The target is an anti-sigma factor antagonist from Actinosynnema.

Target sequence: MDGQTGAVTRESDGVLITRITGEVDAASTDPIRAEVLDQLDQATGALVLDLREVVFFGSSGISLLAESYARAQRRGLALAVVADQRAVLRPLQVTGMADSLLIKPTLDEAVEAVRAQARQG

Starting binder: MLSESQLQNIALLILKEYAKMAAEDNDIDYEKFRKKEKKELERAKKATGNDDFDVEEAMDEIDEEIKKLR

Predicted complex (target, then binder):
Amino acid sequence: MDGQTGAVTRESDGVLITRITGEVDAASTDPIRAEVLDQLDQATGALVLDLREVVFFGSSGISLLAESYARAQRRGLALAVVADQRAVLRPLQVTGMADSLLIKPTLDEAVEAVRAQARQG
Amino acid sequence: MLSESQLQNIALLILKEYAKMAAEDNDIDYEKFRKKEKKELERAKKATGNDDFDVEEAMDEIDEEIKKLR
């Protein structure tokens, strides 16, 4: 199980939470993308992407989040990202994606944010 | 999906940041991240079949911009 890069989804009180682990790059992005988009298609109100275990997040990751955001918008879903490390936050900031996304430093805050957003809709 | 041109711009922004971080942190290997971004451009070109997009030229343009950070 060395270099565990992947995505695993669970449900907590009606919120889907997809945890992404490892390096998000050209070699790993296809199965991660497939899991995230499948969960966006199955979600009934909200999805949280937990990136706290991501150690590399480059243009593949930005592309993934841009696509995820667009699909969530089309489906009327609340989407939030959990991240607290520079490996994720800096790429999001320099590309401008941080302006579009709900980004929270903890899972509890992200879950509350998507629940608050879903109640408004 | 992002176009190769959009991905080239994103790669430049990210690599500028990694170059700054590598200058301050010996544990950050800029060349590792450069290789990863080049592979993403190669993947995007293959996926779209865009024969007009030249990954080596795109990386040369990025390298020239990174040199300006000195």
């Amino acid at each position: 199980m060395d270099g565990q890069t992947g995505a695993v989804t669970r449900e907590s009180d009606g919120v889907l939470i997809t945890r992404i682990t490892g390096e998000v790059d050209a070699a790993s992005t296809d199965p991660i993308r497939a899991e995230v988009l499948d969960q966006l298609d199955q979600a009934t109100g909200a999805l949280v992407l937990d990136l706290r275990e991501v150690v590399f997040f480059g243009s593949s990751g930005i592309s993934l989040l841009a696509e995820s955001y667009a699909r969530a918008q089309r489906r009327g879903l609340a989407l939030a990202v959990v991240a607290d490390q520079r490996a994720v936050l800096r790429p999001l900031q320099v590309t401008g994606m941080a302006d579009s996304l709900l980004i929270k430093p903890t899972l509890d805050e992200a879950v509350e944010a998507v629940r608050a957003q879903a109640r408004q809709g | 999906m992002l176009s190769e041109s959009q991905l080239q711009n994103i790669a430049l922004l990210i690599l500028k940041e990694y170059a700054k971080m590598a200058a301050e942190d010996n544990d950050i290997d800029y060349e590792k991240f450069r290789k990863k971004e080049k592979k993403e451009l190669e993947r995007a070109k293959k996926a779209t079949g865009n024969d007009d997009f030249d990954v080596e030229e795109a990386m040369d343009e990025i390298d020239e911009e990174i040199k300006k950070l000195r």

All the structures and binding outcomes here come from computation, and none has been measured.

The first variant changes the binder's Tyr18 to Phe and Glu37 to Gln. Tyr18, in helix 1, rests against the target's Phe56, while Glu37, in helix 2, hydrogen bonds to the target's Ser59, including its backbone. For this pair, predicted binding is far lower than for the starting design. No reliable bound arrangement emerges. Losing either the hydroxyl or the negative charge could be responsible.

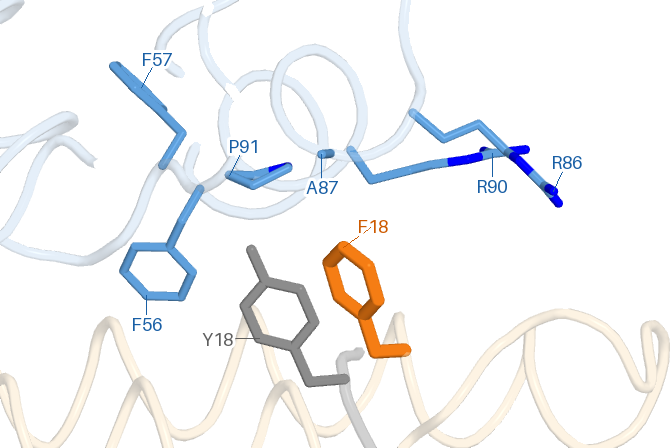
Tyr18 to Phe near the target's Phe56, Arg86 and Arg90, with the old side chain gray, the new one orange and target residues blue. Each close-up shows one of several predicted models, with close polar atoms joined by dashes; only those that persist from model to model count as bonds in the text.

Next is Lys32 to Tyr in helix 2, where the lysine forms a salt bridge with the target's Glu23. The prediction is that this weakens binding, so the starting design remains the current lead. Tyrosine still touches Glu23 and hydrogen bonds to it, but a neutral hydroxyl is probably a poor replacement for a positive charge beside this carboxylate.

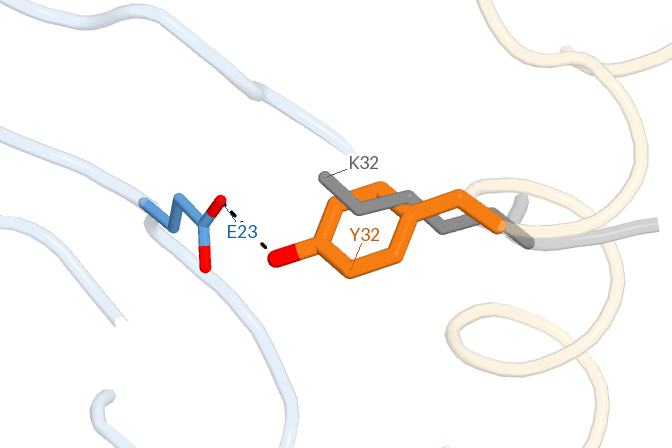
Lys32 to Tyr beside the target's Glu23.

Leu2 to Ile comes with Glu37 to Arg. Leu2, in the binder's N-terminal loop, touches the target's Ser63, and Glu37 bonds to its Ser59. This variant is predicted to bind far more weakly than the current lead. Ile2 also reaches the target's Ile62 and Ala66, but Arg37 leaves Ser59 for Phe56, and the salt bridges to the target's Glu23 and Asp25 are partly lost. I suspect arginine, which cannot accept hydrogen bonds through its side chain as glutamate does, though the pair doesn't isolate it.

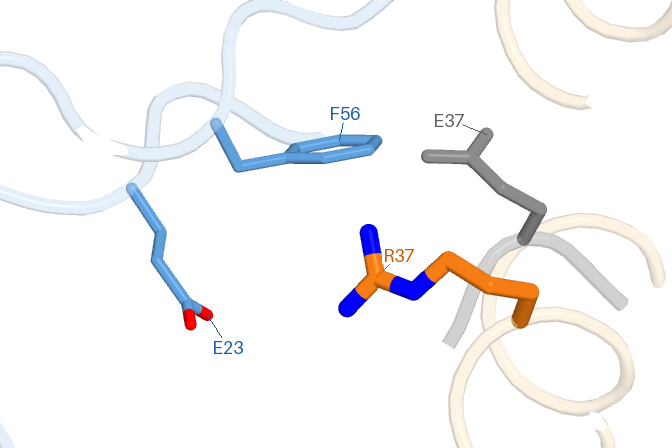
Glu37 to Arg near the target's Glu23 and Phe56, with the old binder laid onto the new pose.

Glu40 to Asn alters a helix 2 residue that hydrogen bonds to the target's Ser60. Modelled binding is better than that of the current lead, and this variant takes over. Asn40 stays against Ser60 but now bonds to the target's Ser59. A short, neutral amide may suit these serines while removing negative charge near the target's acidic residues.

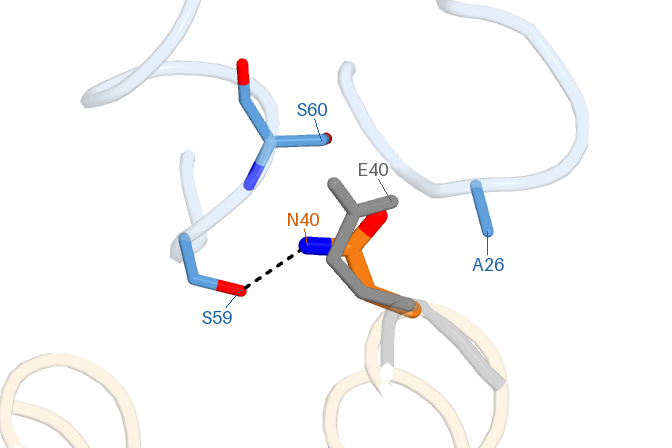
Glu40 to Asn among the target's Ala26, Ser59 and Ser60.

With Asn40 in place, a variant combines Phe33 to Asn and Lys36 to Arg in helix 2. Both original residues touch the target's Phe56, and Lys36 also forms salt bridges with its Glu23 and Asp25. For these substitutions, computed binding is lower. The new side chains keep the same partners, so the contacts don't explain the drop.

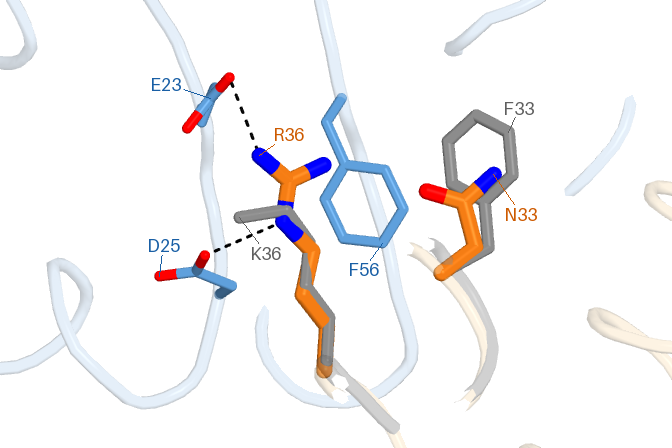
Lys36 to Arg and Phe33 to Asn, with the target's Glu23, Asp25 and Phe56.

Another pairing is Glu17 to Ile with Arg43 to Lys. Glu17, in helix 1, pairs with the target's Arg90 and touches Val94. Arg43, in helix 2, lies against the target's Ala26 and Thr29 and pairs with Asp30. I'd expect weaker binding, going by the prediction. Lys43 keeps the salt bridge and trades Thr29 for a bond to the Ala26 backbone. Ile17 touches the target's Arg90, Pro91 and Val94 but offers no charge, while the binder's Ile14 loses the target's Pro91 and Thr95. The missing Arg90 salt bridge is a plausible cause, though untested alone.

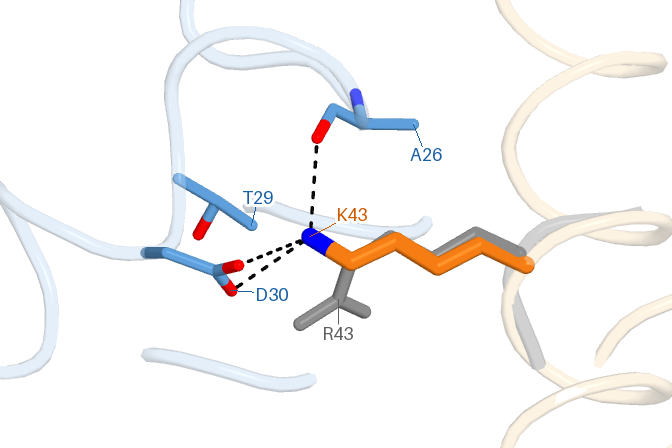
Arg43 to Lys beside the target's Ala26, Thr29 and Asp30.

Leu7 to Arg changes a helix 1 residue that only grazes the target's Ser59 and Ser63. In the model, this binder binds far more weakly than the current lead. Arg7 finds no lasting partner on the target. Elsewhere, the binder's Leu2 leaves the target's Ser63, and Asn40 switches its hydrogen bond from Ser59 to Ser60, suggesting an indirect effect on how the binder sits.

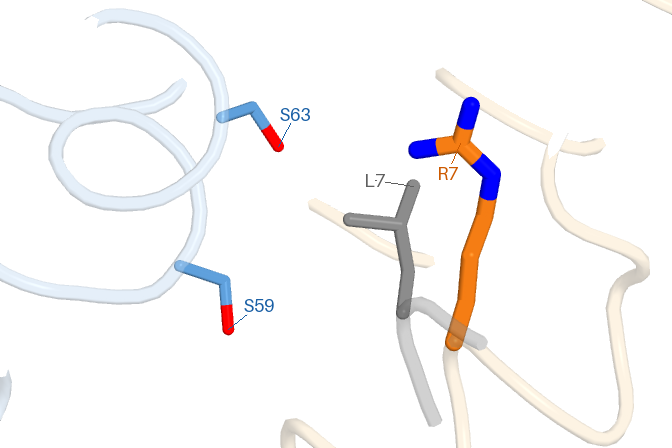
Leu7 to Arg near the target's Ser59 and Ser63.

Leu7 to Ala puts a small side chain at the same lightly touching position. Predicted binding is far worse than that of the current lead. Ala7 makes no stable target contact, the same Leu2 and Asn40 interactions vanish, and the binder's Ile10 loses the target's Ile62. Since both a long charged residue and a small nonpolar one fare badly, leucine's hydrophobic bulk probably holds neighboring interface residues in position.

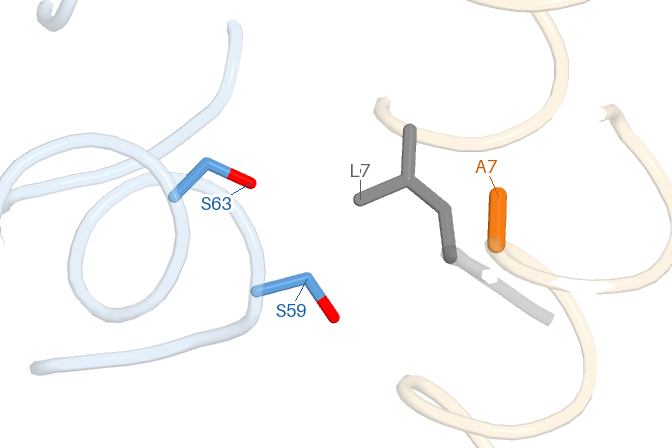
Leu7 to Ala near the target's Ser59 and Ser63.

Leu13 to Phe is tried with Arg43 to Ala. Leu13, in helix 1, meets the target's Val94, and Arg43 contacts its Ala26, Thr29 and Asp30. For this combination, expected binding is far lower, and the model cannot place the binder with any certainty. The ring might crowd the surface around Val94, or removing the charge opposite Asp30 might be too costly.

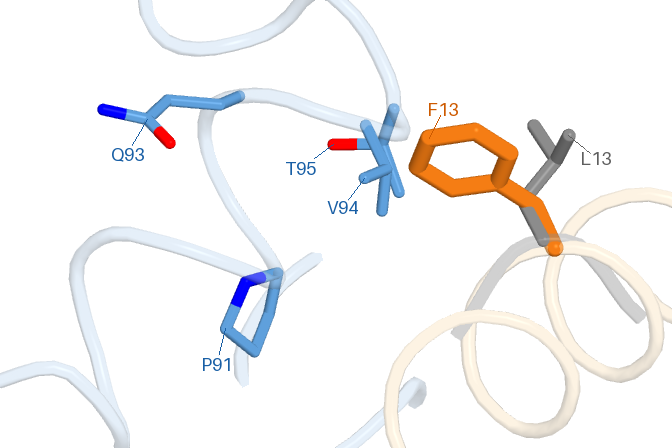
Leu13 to Phe near the target's Pro91, Gln93, Val94 and Thr95, with the variant laid onto the earlier design's pose.

Now Asn40 to Asp accompanies Arg43 to Lys. Asn40 bonds to the target's Ser59 and touches Ser60, while Arg43 pairs with its Asp30. The prediction is that binding weakens greatly. Asp40 hydrogen bonds to the target's Ala26, Ser59 and Ser60, and Lys43 retains Asp30, though the binder's own Asp25 loses the target's Arg86. Those extra bonds may not repay the cost of burying a carboxylate near the target's Asp25 and Asp30. That would fit the earlier preference for Asn over Glu, but Lys43 could contribute too.

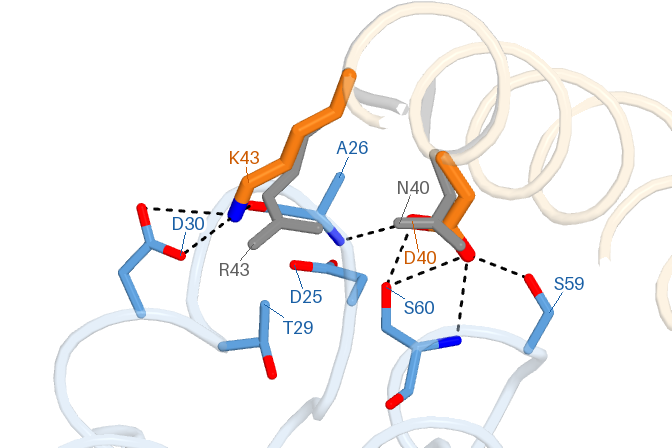
Asn40 to Asp and Arg43 to Lys, with the target's Asp25, Ala26, Thr29, Asp30, Ser59 and Ser60.

Phe33 to Gly removes a ring that leans on the target's Phe56. This variant is computed to bind about as strongly as the current lead and is not carried forward. Gly33 hardly reaches Phe56, while the binder's Glu24 gains a salt bridge to the target's Arg90. The ring seems dispensable, perhaps because the binder's Tyr18 and Lys36 also cover Phe56.

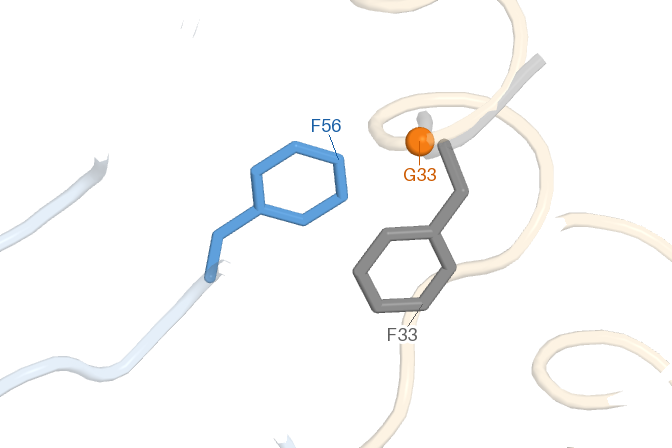
Phe33 to Gly beside the target's Phe56.

Glu37 to Ala removes the carboxylate that hydrogen bonds to the target's Ser59. Modelled binding is far worse than that of the current lead, with no dependable pose. This substitution stands alone, so it shows that the glutamate matters in the predictions. It likely anchors the binder at the start of the target's helix, where exposed backbone NH groups welcome a negative charge. That could also account for the Gln and Arg variants.

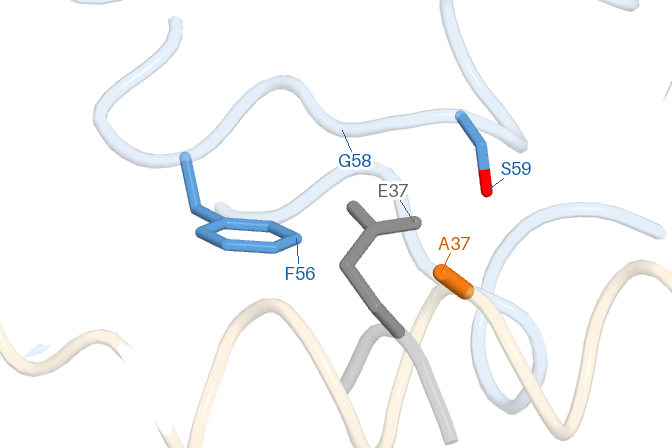
Glu37 to Ala near the target's Phe56, Gly58 and Ser59.

The next variant has Phe33 to Ala and Arg43 to Lys, at the binder's contacts with the target's Phe56 and its Ala26, Thr29 and Asp30, respectively. For this pair, predicted binding is higher, and both substitutions enter the current lead. Ala33 still touches Phe56, and Lys43 bonds to the Ala26 backbone while keeping the Asp30 salt bridge. Alanine may offer a compact contact that also favors the helix, but neither change can be credited alone. Lys43 appeared in two weaker variants, so its value may depend on its company.

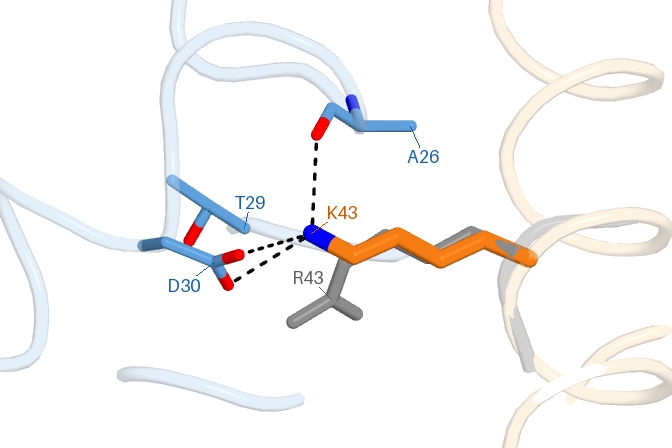
Arg43 to Lys with the target's Ala26, Thr29 and Asp30.

Glu17 to Asp shortens the binder's acid that pairs with the target's Arg90 and touches Val94. The prediction is that this strengthens binding, making it the current lead. Asp17 keeps both interactions and also nestles against Arg90, while the binder's Ile14 regains the target's Thr95. The shorter side chain may supply the same charge with a closer fit.

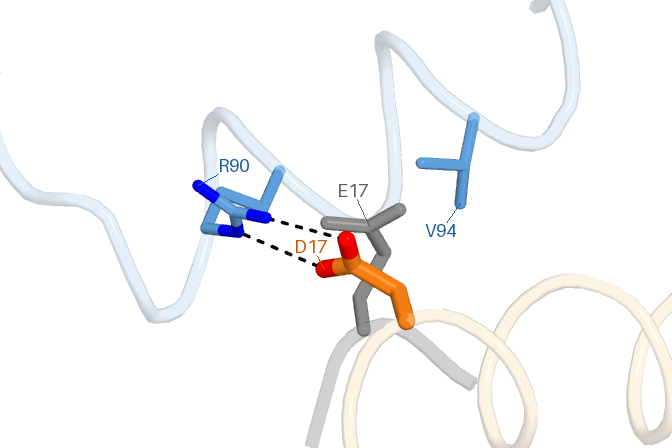
Glu17 to Asp beside the target's Arg90 and Val94.

From there, Asp17 to Asn is combined with Tyr18 to Ala. Asp17 engages the target's Arg90 and Val94, and Tyr18 its Phe56. This binder is expected to bind far more weakly than the current lead. Asn17 touches Arg90 without a salt bridge, Ala18 has no persistent target contact, and Ile14 loses the target's Pro91 and Thr95. Losing the charge, the ring or both probably loosens helix 1.

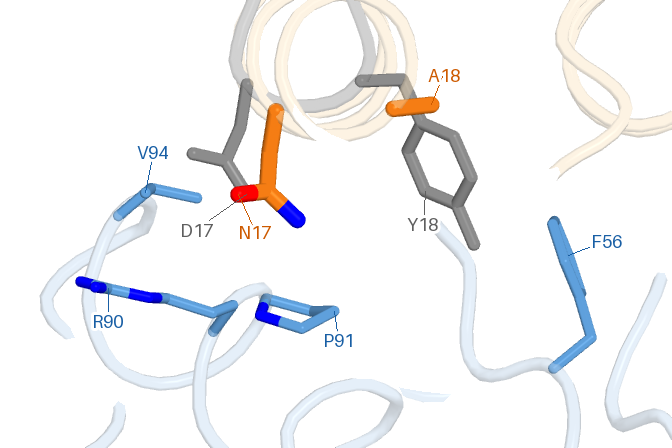
Asp17 to Asn and Tyr18 to Ala, with the target's Phe56, Arg90, Pro91 and Val94.

Glu42 to Lys reverses a charge in helix 2, at a position with no regular target contact. Computed binding is on par with that of the current lead, which is retained. Lys42 doesn't engage the target either, which likely explains the indifference.

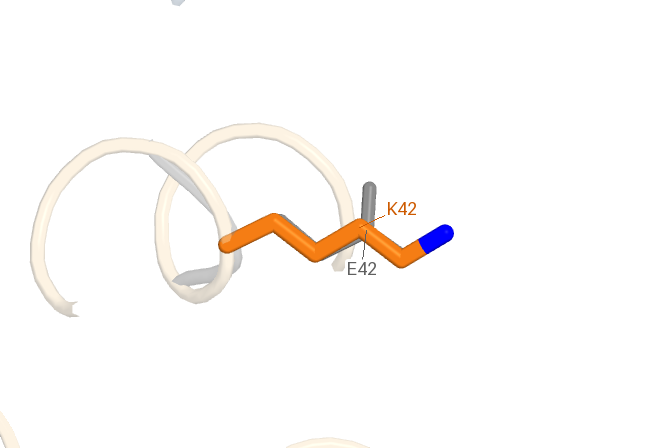
Glu42 to Lys, with no target residue close enough to be drawn.

The best design overall carries Glu17 to Asp, Phe33 to Ala, Glu40 to Asn and Arg43 to Lys. It is predicted to bind far better than the start, with a confidently modelled interface.

Final binder: MLSESQLQNIALLILKDYAKMAAEDNDIDYEKARKKEKKNLEKAKKATGNDDFDVEEAMDEIDEEIKKLR

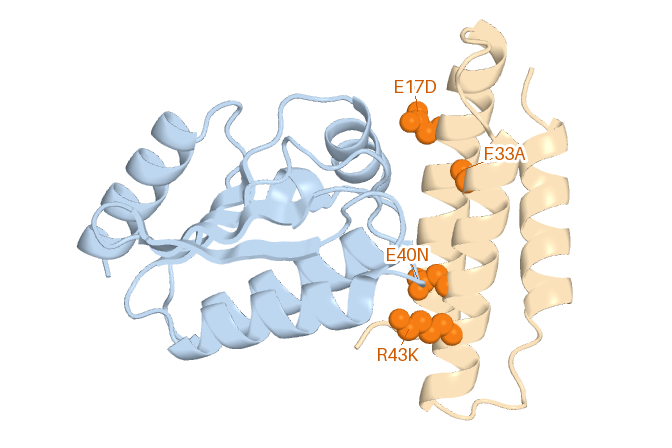
The final complex, with the target pale blue, the binder pale orange and side chains that differ from the start as orange spheres.

Against this target, the predictions favor a binder with Glu37 at the target's Ser59, a neutral Asn40 beside Ser59 and Ser60, and a short acid at position 17 facing Arg90. The best design places lysines at 32, 36 and 43 opposite the target's Glu23, Asp25 and Asp30. Its Ile10, Leu13 and Ile14 cover the target's surface around Ile62, Pro91, Val94 and Thr95, while Tyr18 meets Phe56, although none of these was varied alone. Position 33 can be small, and position 42 tolerates either charge.

The clearest things to avoid are replacing Glu37, swapping Leu7 for Arg or Ala, and trading Lys32 for Tyr. Paired substitutions also caution against an acid at 40 or a neutral residue at 17, even when the new side chain makes extra contacts.